The target was an AAA family ATPase from Actinomycetota, possibly a single domain of it.

Target sequence: MSHVVAIANLAGGTTKTTTVRNLAVAFAEYGKKVLVVDVDPKSDLTFALGGELSRVTISELLSRKSSIDSGIVSTSERFDYIPGSSSVDSFASASAFNHLMGEFASKYDLVVLDTPSTPTQGLFMALEVADSILYPMPLTNSSFRGAHRIRTIVKDKLQMAFIKLDGFRNLVLEKEIAADFDLLDCEILESQDLRENENSSSSVLVVSKNSPIAGNYRELAYSILEKLHLI

Starting minibinder sequence: MSRKEFVRKAVKRIRELAEKNKDEFSEEDLEEIEELAREVNDAYDDDDVDDDDEGDLLMELFAVTFHTFNKHDVRLPDFAYNLVEIAMR

This is the structural model for those sequences.
Amino acid sequence: MSHVVAIANLAGGTTKTTTVRNLAVAFAEYGKKVLVVDVDPKSDLTFALGGELSRVTISELLSRKSSIDSGIVSTSERFDYIPGSSSVDSFASASAFNHLMGEFASKYDLVVLDTPSTPTQGLFMALEVADSILYPMPLTNSSFRGAHRIRTIVKDKLQMAFIKLDGFRNLVLEKEIAADFDLLDCEILESQDLRENENSSSSVLVVSKNSPIAGNYRELAYSILEKLHLI
Amino acid sequence: MSRKEFVRKAVKRIRELAEKNKDEFSEEDLEEIEELAREVNDAYDDDDVDDDDEGDLLMELFAVTFHTFNKHDVRLPDFAYNLVEIAMR
């Protein structure tokens, strides 16, 4: 049995891929078997992990052209992943995604879906199969609106948010987020995180393991695991 | 093509697709799509309705359409996903 978390926001620039990667490492540090699935046609996560030449991607798994096990790629960061594909939207059906999640359920404690910020079939299929949604939330009206648009579609699911700080607080917006989402109490300092890890081939938990930002991701991961009853 | 013109065409197309699949979709789902389609058309024809209210209606129409098509494994064409982009504006 596994829990599926989609990391999503329709606003661009919310650093979902960075969030996915660092959280996957943190979850694994807590002893979880973690699978990350790259659902974004742009495949930025796959490129960051060095998987851009993979023969088996999410598309081959969704279309049943390849076995599940042949699509799983191990990383040096203690999590596994499924490489993304520019063609994912052509194969993203409800039955295909549900079958795939069912296959992962016996193998992993946690499945993390890295989703695009562009409205695509793959995004909405990821939202449909997820058990919960996690919203990276810079304190901007656009990120709040992007998360709220997804909230319209998501039914009967845990909807968690965490604040990404870029210099200034916005107490009005913070209250609105807390009213509409399950706002986690760990915040990520966006400007430091973005500049230091943006082009790295490794997670900040690996390359800067004792840094304050690595500590923030560990606290965030712990809060999520508590909400999911996995710790 | 203007935003209002695109929405009008997209709503018309959604209604046509729903009718094409009427034997598979429940009467309740068909009625909900039809009702929201009319509300979206009315909102986009009325210059007094603000952009946020128009966007909310677009998202409601999209959500019902997406879930209806999805639970019957009927593919929703790419143009419908552009309504979400319009709602974000």
């Amino acid at each position: 049995m596994s829990h599926v978390v989609a990391i999503a926001n329709l606003a661009g620039g919310t650093t979902k891929t960075t969030t996915v990667r660092n959280l996957a490492v943190a979850f694994a540090e807590y002893g979880k078997k973690v699978l990350v699935v790259d659902v974004d046609p742009k495949s930025d996560l796959t490129f960051a992990l060095g998987g851009e030449l993979s023969r088996v991607t999410i598309s081959e798994l969704l279309s049943r052209k390849s076995s599940i096990d042949s699509g799983i790629v191990s990383t040096s960061e203690r999590f596994d992943y499924i490489p993304g594909s520019s063609s994912v939207d052509s194969f993203a059906s409800a039955s295909a995604f549900n079958h795939l999640m069912g296959e992962f359920a016996s193998k992993y404690d946690l499945v993390v879906l890295d989703t695009p910020s562009t409205p695509t079939q793959g995004l909405f299929m990821a939202l449909e199969v997820a058990d919960s949604i996690l919203y990276p939330m810079p304190l901007t009206n656009s990120s709040f609106r992007g998360a709220h648009r997804i909230r319209t579609i998501v039914k009967d699911k845990l909807q968690m948010a965490f604040i990404k700080l870029d210099g200034f607080r916005n107490l009005v917006l913070e209250k609105e987020i807390a009213a509409d989402f399950d706002l986690l109490d760990c915040e990520i300092l966006e400007s430091q995180d973005l500049r230091e890890n943006e082009n790295s081939s490794s997670s900040v938990l690996v390359v800067s393991k004792n840094s304050p930002i690595a500590g923030n991701y560990r606290e965030l991961a712990y809060s999520i695991l508590e909400k999911l009853h996995l710790i | 093509m203007s935003r209002k013109e695109f929405v009008r065409k997209a709503v018309k197309r959604i209604r046509e697709l729903a009718e094409k699949n009427k034997d598979e979709f429940s009467e309740e789902d068909l009625e909900e799509i039809e009702e929201l389609a009319r509300e979206v058309n009315d909102a986009y024809d009325d210059d007094d309705v603000d952009d946020d209210d128009e966007g909310d209606l677009l998202m409601e129409l999209f959500a019902v359409t997406f879930h209806t098509f999805n639970k019957h494994d009927v593919r929703l064409p790419d143009f419908a996903y552009n309504l979400v982009e319009i709602a974000m504006r």

All structures and binding outcomes described here were predicted by computation, and none was measured in an assay.

The first step made the binder substitutions F62W and H67N in helix 3. Phe62 had rested against target Phe124 and Ile153, and His67 had hydrogen-bonded to the Ile153 backbone. Relative to the starting design, the pair was predicted to be highly detrimental to binding. No reliable pose emerged, and the starting design remained the incumbent. A crowded indole or a lost hydrogen bond may have been responsible.

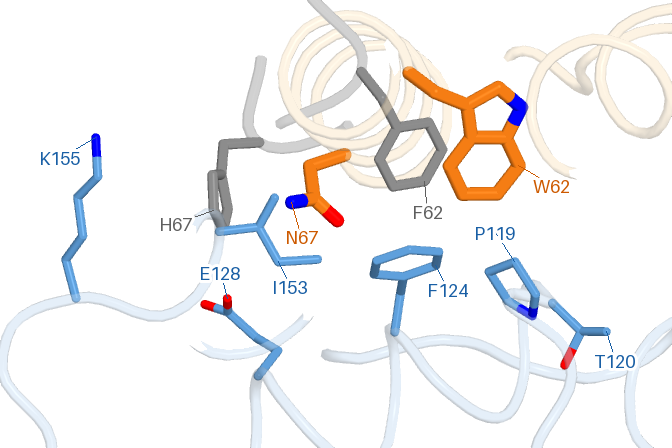
F62W and H67N near target Phe124 and Ile153, with old side chains gray, new ones orange and target residues blue. Dashes in these pictures mark polar contacts in a single prediction; the text goes by what most predictions agree on, which may be fewer bonds.

Step 2 combined D52N and F66L in helix 3. Asp52 had formed a salt bridge with target Arg145, and Phe66 had contacted target Phe124 and Met125. With these substitutions, the modelled association seemed to hold, and the incumbent was kept. Asn52 only grazed target Arg149, and Leu66 retained just Phe124. Some other contacts lapsed, but new hydrogen bonds from binder Arg75 and Leu76 to target Ala92 and Gln121, respectively, may have compensated.

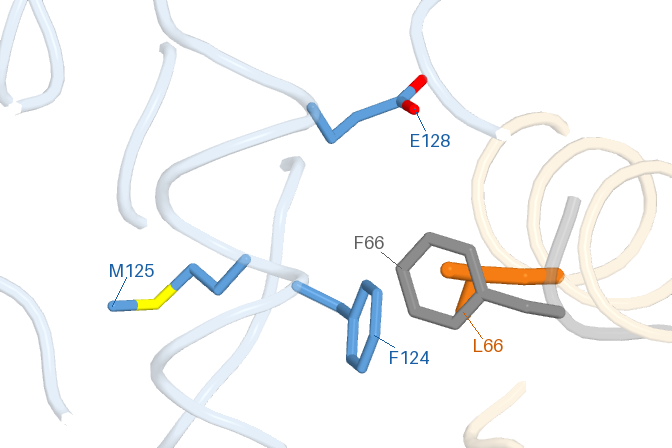
F66L beside target Phe124, Met125 and Glu128.

Step 3 introduced A63W, F66V and H67Y in helix 3, where Ala63 and His67 had engaged target Ile153 and Phe66 had covered target Phe124 and Met125. Binding was computed for the trio, which hurt it, and the incumbent stayed. The variant could not be placed with confidence. Enlarging two side chains while shrinking a third possibly spoiled the fit of the helix.

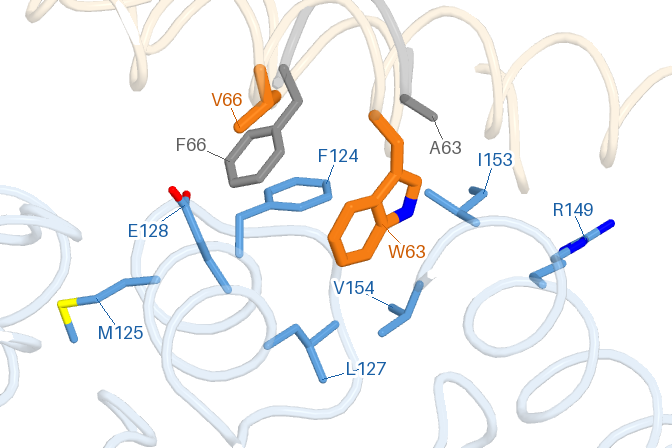
A63W and F66V with target Phe124, Met125, Arg149 and Ile153.

Step 4 joined F66V to V84R and M88D in helix 4. Phe66 had touched target Phe124 and Met125; Val84, target Pro119 and Phe124; and Met88, target Leu10, Arg145, Gly146 and Arg149. The set was flagged for a large predicted affinity loss and discarded. No dependable pose was found, plausibly because charged groups are costly to bury where nonpolar side chains had packed.

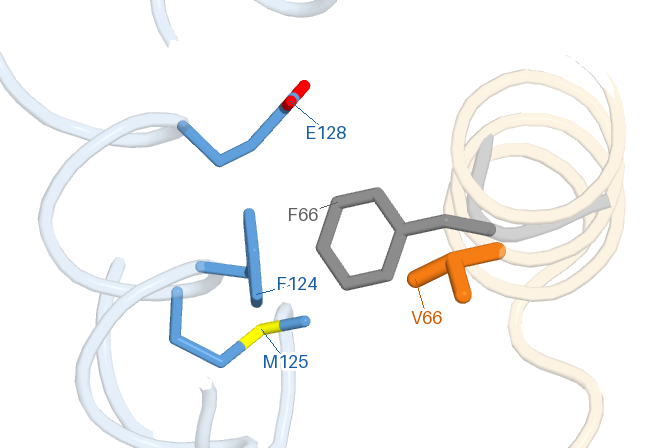
F66V, with the variant laid onto the earlier design's pose, near target Phe124, Met125 and Glu128.

Step 5 paired F66W with I86V. Phe66 had lain against target Phe124 and Met125, whereas Ile86 in helix 4 had no persistent target contact. The change seemed to help predicted binding, and the variant became the incumbent. Trp66 reached target Phe124, Glu128 and Ile153, while Val86 stayed out of contact. Binder Asn70 traded target Met125 for a hydrogen bond to Glu128, and binder Arg75 and Leu76 gained hydrogen bonds to target Ala92 and Gln121. The broad indole probably covered this largely nonpolar patch more fully, although its effect was not isolated.

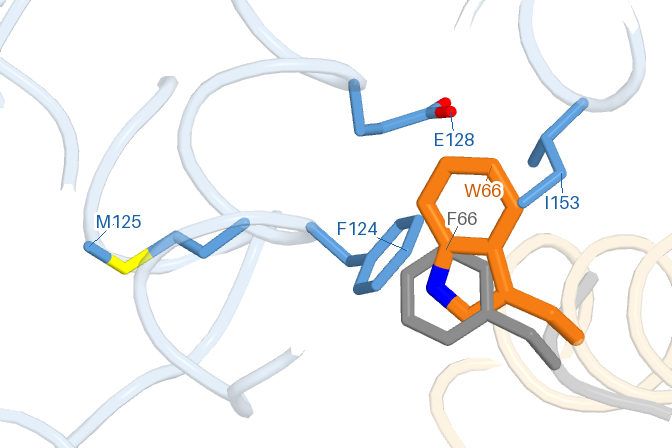
F66W among target Phe124, Met125, Glu128 and Ile153.

Step 6 tested A63R in helix 3 and E85T in helix 4, replacing residues that had contacted target Ile153 and Pro119, respectively. The pair was predicted to be roughly neutral for binding and was not carried forward. Arg63 still met Ile153 but approached the like charge of target Lys155, and Thr85 scarcely reached Pro119. A new salt bridge from binder Glu60 to Lys155 may have offset this, along with the hydrogen bonds lost by binder His67 and Asn70.

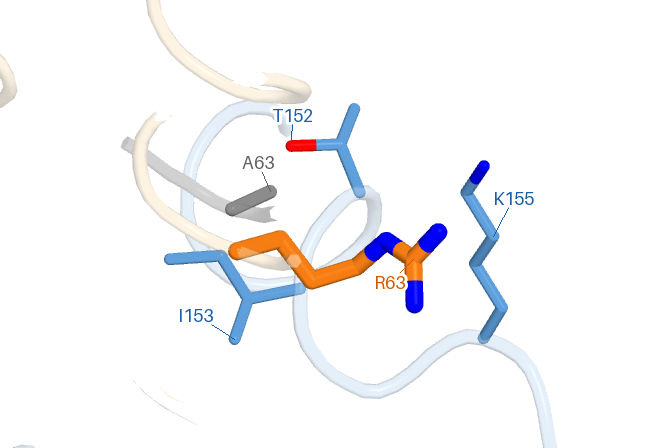
A63R next to target Thr152, Ile153 and Lys155.

Step 7 comprised E60D, R75L and N82G. Arg75, in the loop between helices 3 and 4, had hydrogen-bonded to the backbone of target Asp89 and Ala92 and leaned on target Gln121; Glu60 and Asn82 had lacked stable contacts. With these substitutions, the modelled association seemed to improve greatly, giving a new incumbent. Leu75 settled against target Ser90, Ser93 and Gln121, Asp60 brushed target Ile153, and Gly82 remained unengaged. Binder Trp66 gained target Met125 and a hydrogen bond to Gln121, while it and binder Phe62 and His67 left Ile153. Leucine may have allowed closer seating around Gln121, but the credit belonged to the whole set.

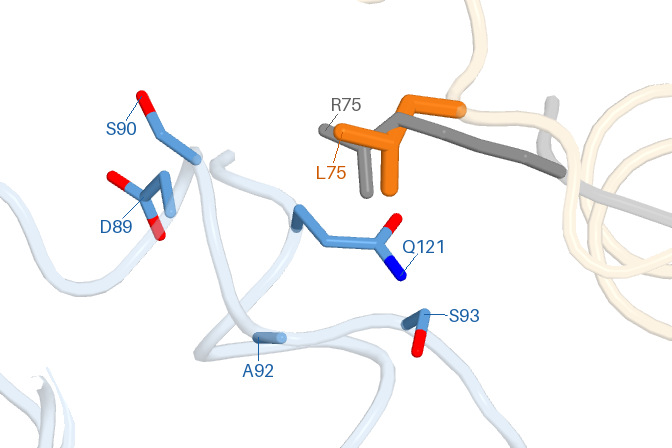
R75L with target Asp89, Ser90, Ala92, Ser93 and Gln121.

Step 8 made L75V and M88A. Leu75 had contacted target Ser90, Ser93 and Gln121, and Met88 had lain among target Leu10, Arg145, Gly146 and Arg149. Binding was modelled for the pair, which hurt it severely, so neither was kept. No trustworthy pose resulted. The shorter side chains presumably left gaps at one or both sites.

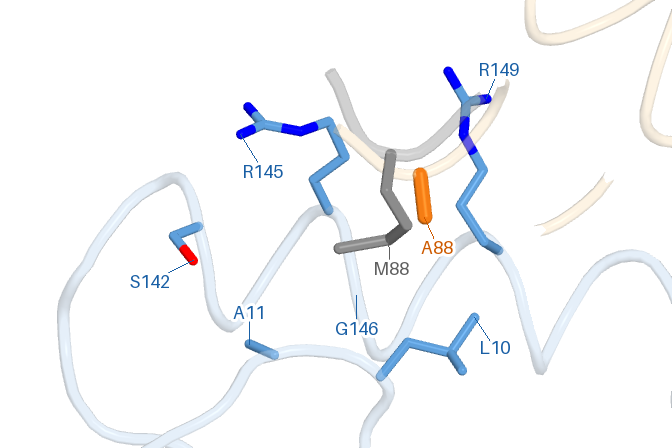
M88A amid target Leu10, Arg145, Gly146 and Arg149.

Step 9 combined F62V with A87D in helix 4. Phe62 had touched target Phe124, and the Ala87 backbone had hydrogen-bonded to target Arg149. The pair was flagged for a large predicted drop in affinity and set aside. Val62 still touched Phe124, and Asp87 made a salt bridge with Arg149 and a backbone hydrogen bond to target Arg145. These contacts did not explain the drop. Losses elsewhere may have mattered: binder Asp73 released the backbone of target Ala94 and Ser95, and binder Val84 left target Leu10.

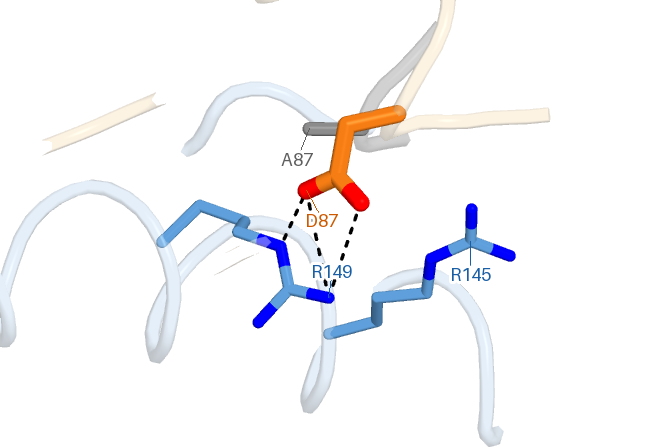
A87D beside target Arg145 and Arg149.

Step 10 introduced M59W and W66Y in helix 3. Met59 had rested on target Arg149 and Ile153, and Trp66 had spanned target Gln121, Phe124, Met125 and Glu128. The change seemed to hurt predicted binding badly, and the incumbent stood. In a shifted pose, Trp59 added target Leu10 and Pro119 and hydrogen-bonded to target Thr152 and the Arg149 backbone. Tyr66 met only Phe124 and Ile153, and binder positions 66 and 70 lost their hydrogen bonds to Gln121. The added contacts apparently came at the expense of the earlier seating.

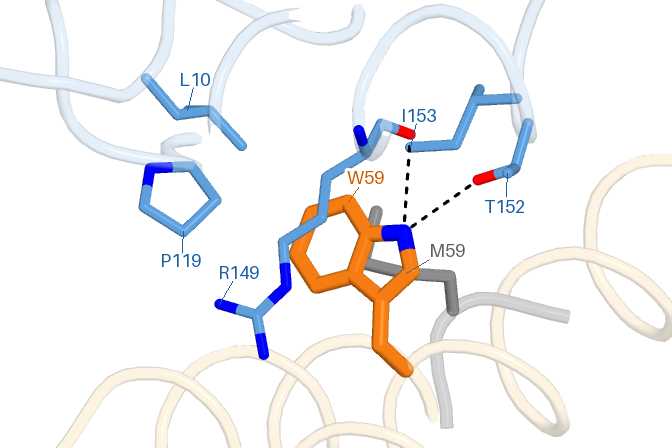
M59W with target Leu10, Pro119, Arg149, Thr152 and Ile153.

Step 11 tested D56E and M59R in helix 3. Asp56 had formed a salt bridge with target Arg149, and Met59 had contacted that arginine and target Ile153. Relative to the incumbent, the pair was expected to be strongly detrimental to binding and was dropped. The pose was unresolved. Arg59 might have repelled Arg149, though the longer acid at position 56 could also have contributed.

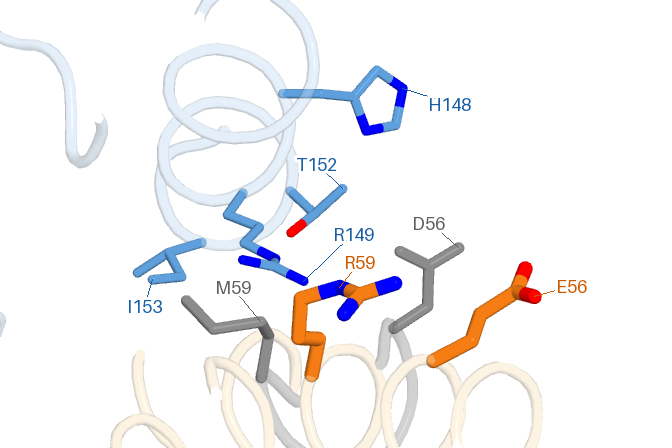
M59R and D56E near target His148, Arg149, Thr152 and Ile153.

Step 12 paired M59K with D73E. Met59 had packed against target Arg149 and Ile153, while Asp73 in the loop had hydrogen-bonded to target Ala94 and Ser95. With these substitutions, the computed association seemed to deteriorate sharply, and the incumbent was retained. The binder adopted a different pose, in which Lys59 touched target Phe124 and paired with target Glu128, and Glu73 had no lasting contact. A cation again seemed ill suited beside Arg149, and glutamate may have been too long to preserve the loop's hydrogen bonds.

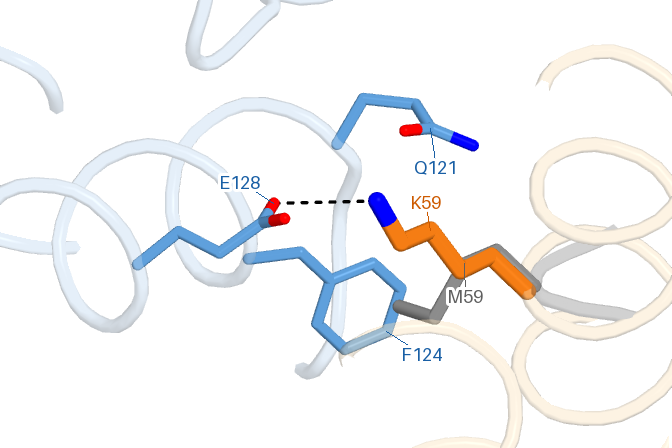
M59K, with the old binder laid onto the new pose, near target Gln121, Phe124 and Glu128.

Step 13 made W66V and M88E. Trp66 had hydrogen-bonded to target Gln121 and covered the patch around target Phe124, and Met88 had contacted target Leu10, Arg145, Gly146 and Arg149. Binding was computed for the pair, which hurt it greatly, and the variant was rejected. No convincing pose was obtained. Valine probably could not replace the indole's surface, and the nearby arginines may not have repaid the cost of burying glutamate.

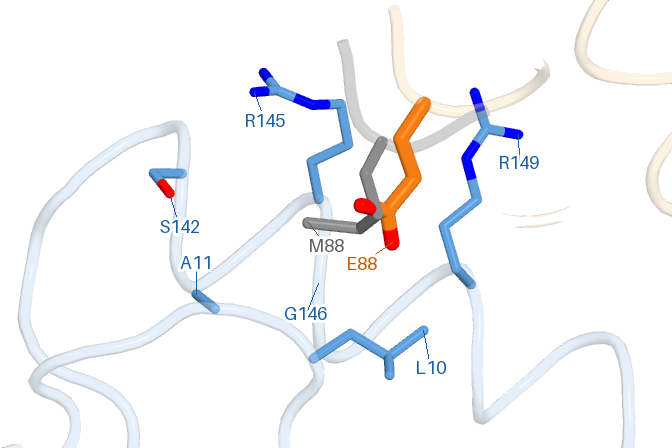
M88E among target Leu10, Arg145, Gly146 and Arg149.

Step 14 combined A63F, W66H and D73Y. Ala63 had touched target Ile153; Trp66, target Gln121, Phe124, Met125 and Glu128; and Asp73, target Ala94 and Ser95. The set was flagged for a large predicted affinity loss, leaving the incumbent in place. With the pose uncertain, crowding at position 63, a smaller ring at 66 and removal of the carboxylate at 73 all remained possible causes.

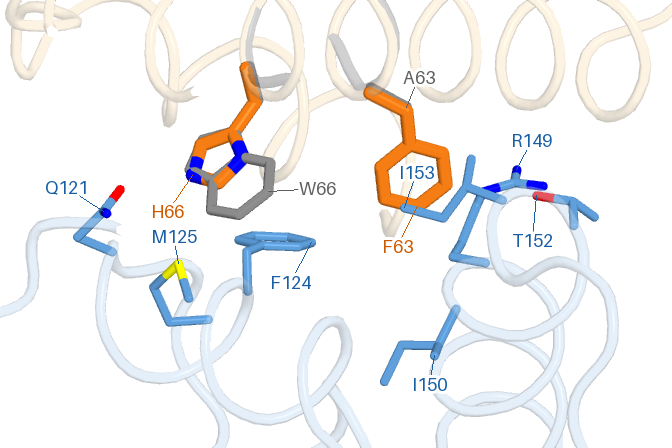
W66H and A63F, with the variant laid onto the earlier design's pose, near target Gln121, Phe124, Met125 and Ile153.

Step 15 introduced G55A in helix 3 and V74I in the loop. Gly55 had only skimmed target Arg149, and Val74 had no consistent target contact. The change seemed to help predicted binding, and the variant became the incumbent. Ala55 and Ile74 were no more engaged than their predecessors, but the salt bridge to Arg149 passed from binder Asp56 to Asp52. The contacts did not clearly explain the gain; alanine may have steadied the helix, as it often does in place of glycine.

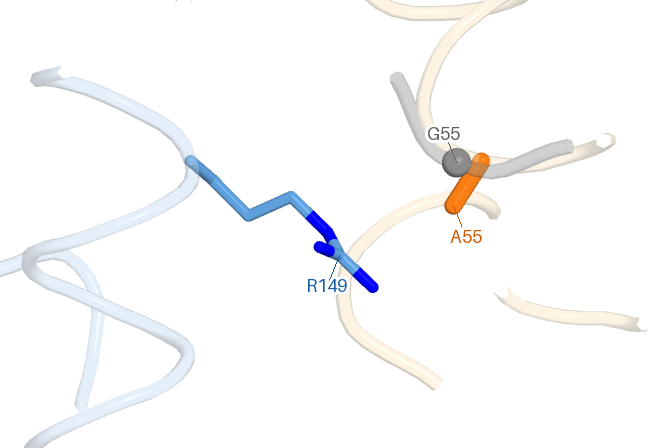
G55A near target Arg149.

Step 16 tested L75T and E85Y. Leu75 had lain against target Ser90, Ser93 and Gln121, and Glu85 against target Pro119. Relative to the incumbent, the pair was predicted to be very detrimental to binding and was not adopted. Tyr85 kept Pro119, but Thr75 made no sustained contact, and binder Asp73 no longer packed against target Ser95. The smaller, polar threonine probably loosened the loop's hold, although a cost from tyrosine was not excluded.

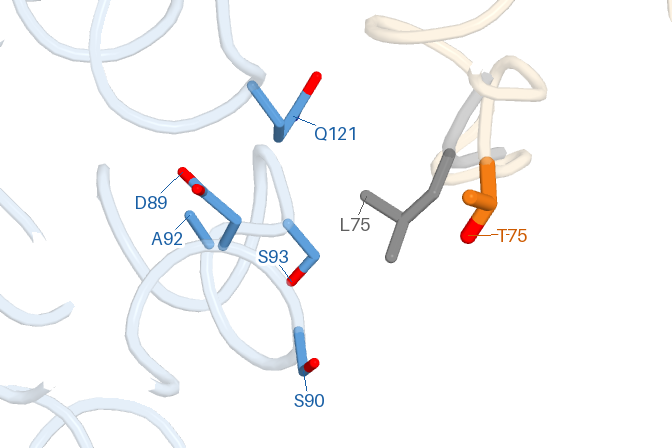
L75T with target Ser90, Ser93 and Gln121.

The best design overall came from step 15 and carried G55A, E60D, F66W, V74I, R75L, N82G and I86V. It was predicted to bind far better than the starting design, with a confidently modelled interface.

Final sequence: MSRKEFVRKAVKRIRELAEKNKDEFSEEDLEEIEELAREVNDAYDDDDVDDDDEADLLMDLFAVTWHTFNKHDILLPDFAYGLVEVAMR

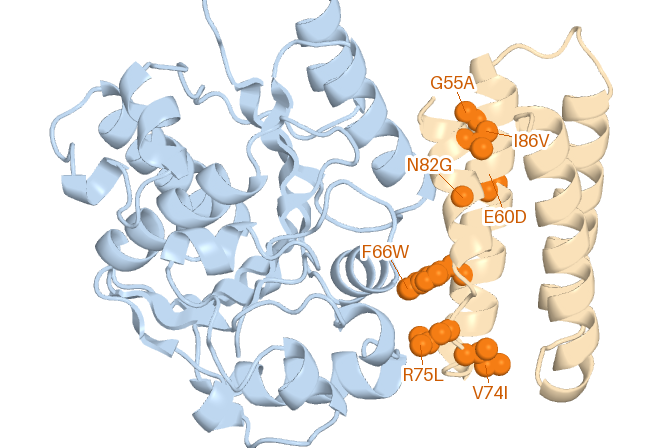
The whole final complex, with the target pale blue, the binder pale orange and side chains that differ from the start as orange spheres.

Taken together, the predictions favored a largely nonpolar binder face bordered by polar contacts, although every step changed several residues and individual preferences remained inferences. At the center, binder Phe62, Trp66, Tyr81 and Val84 surrounded target Phe124, and binder Trp66, Asn70 and Tyr81 hydrogen-bonded to target Gln121. Position 66 appeared best served by tryptophan, which offered both a broad ring and a hydrogen-bond donor. In the loop, the favored residues were a short acid at 73 for target Ala94 and Ser95, and leucine at 75 against target Ser90, Ser93 and Gln121. Around target Arg149, the predictions favored flexible, uncharged methionines at 59 and 88, which also reached target Ile153 and Leu10, respectively, together with an aspartate at 52 or 56 and a backbone hydrogen bond from binder Ala87. Alanine sufficed at 63, where arginine was tolerated.

The predictions disfavored variants that placed charge at binder positions 59, 84, 87 or 88, put bulky aromatics at 59 or 63, replaced Phe62 or Asp73, or shrank Trp66, Leu75 or Met88. A new salt bridge or extra packing did not rescue predicted binding when the pose moved or the loop lost its hydrogen bonds.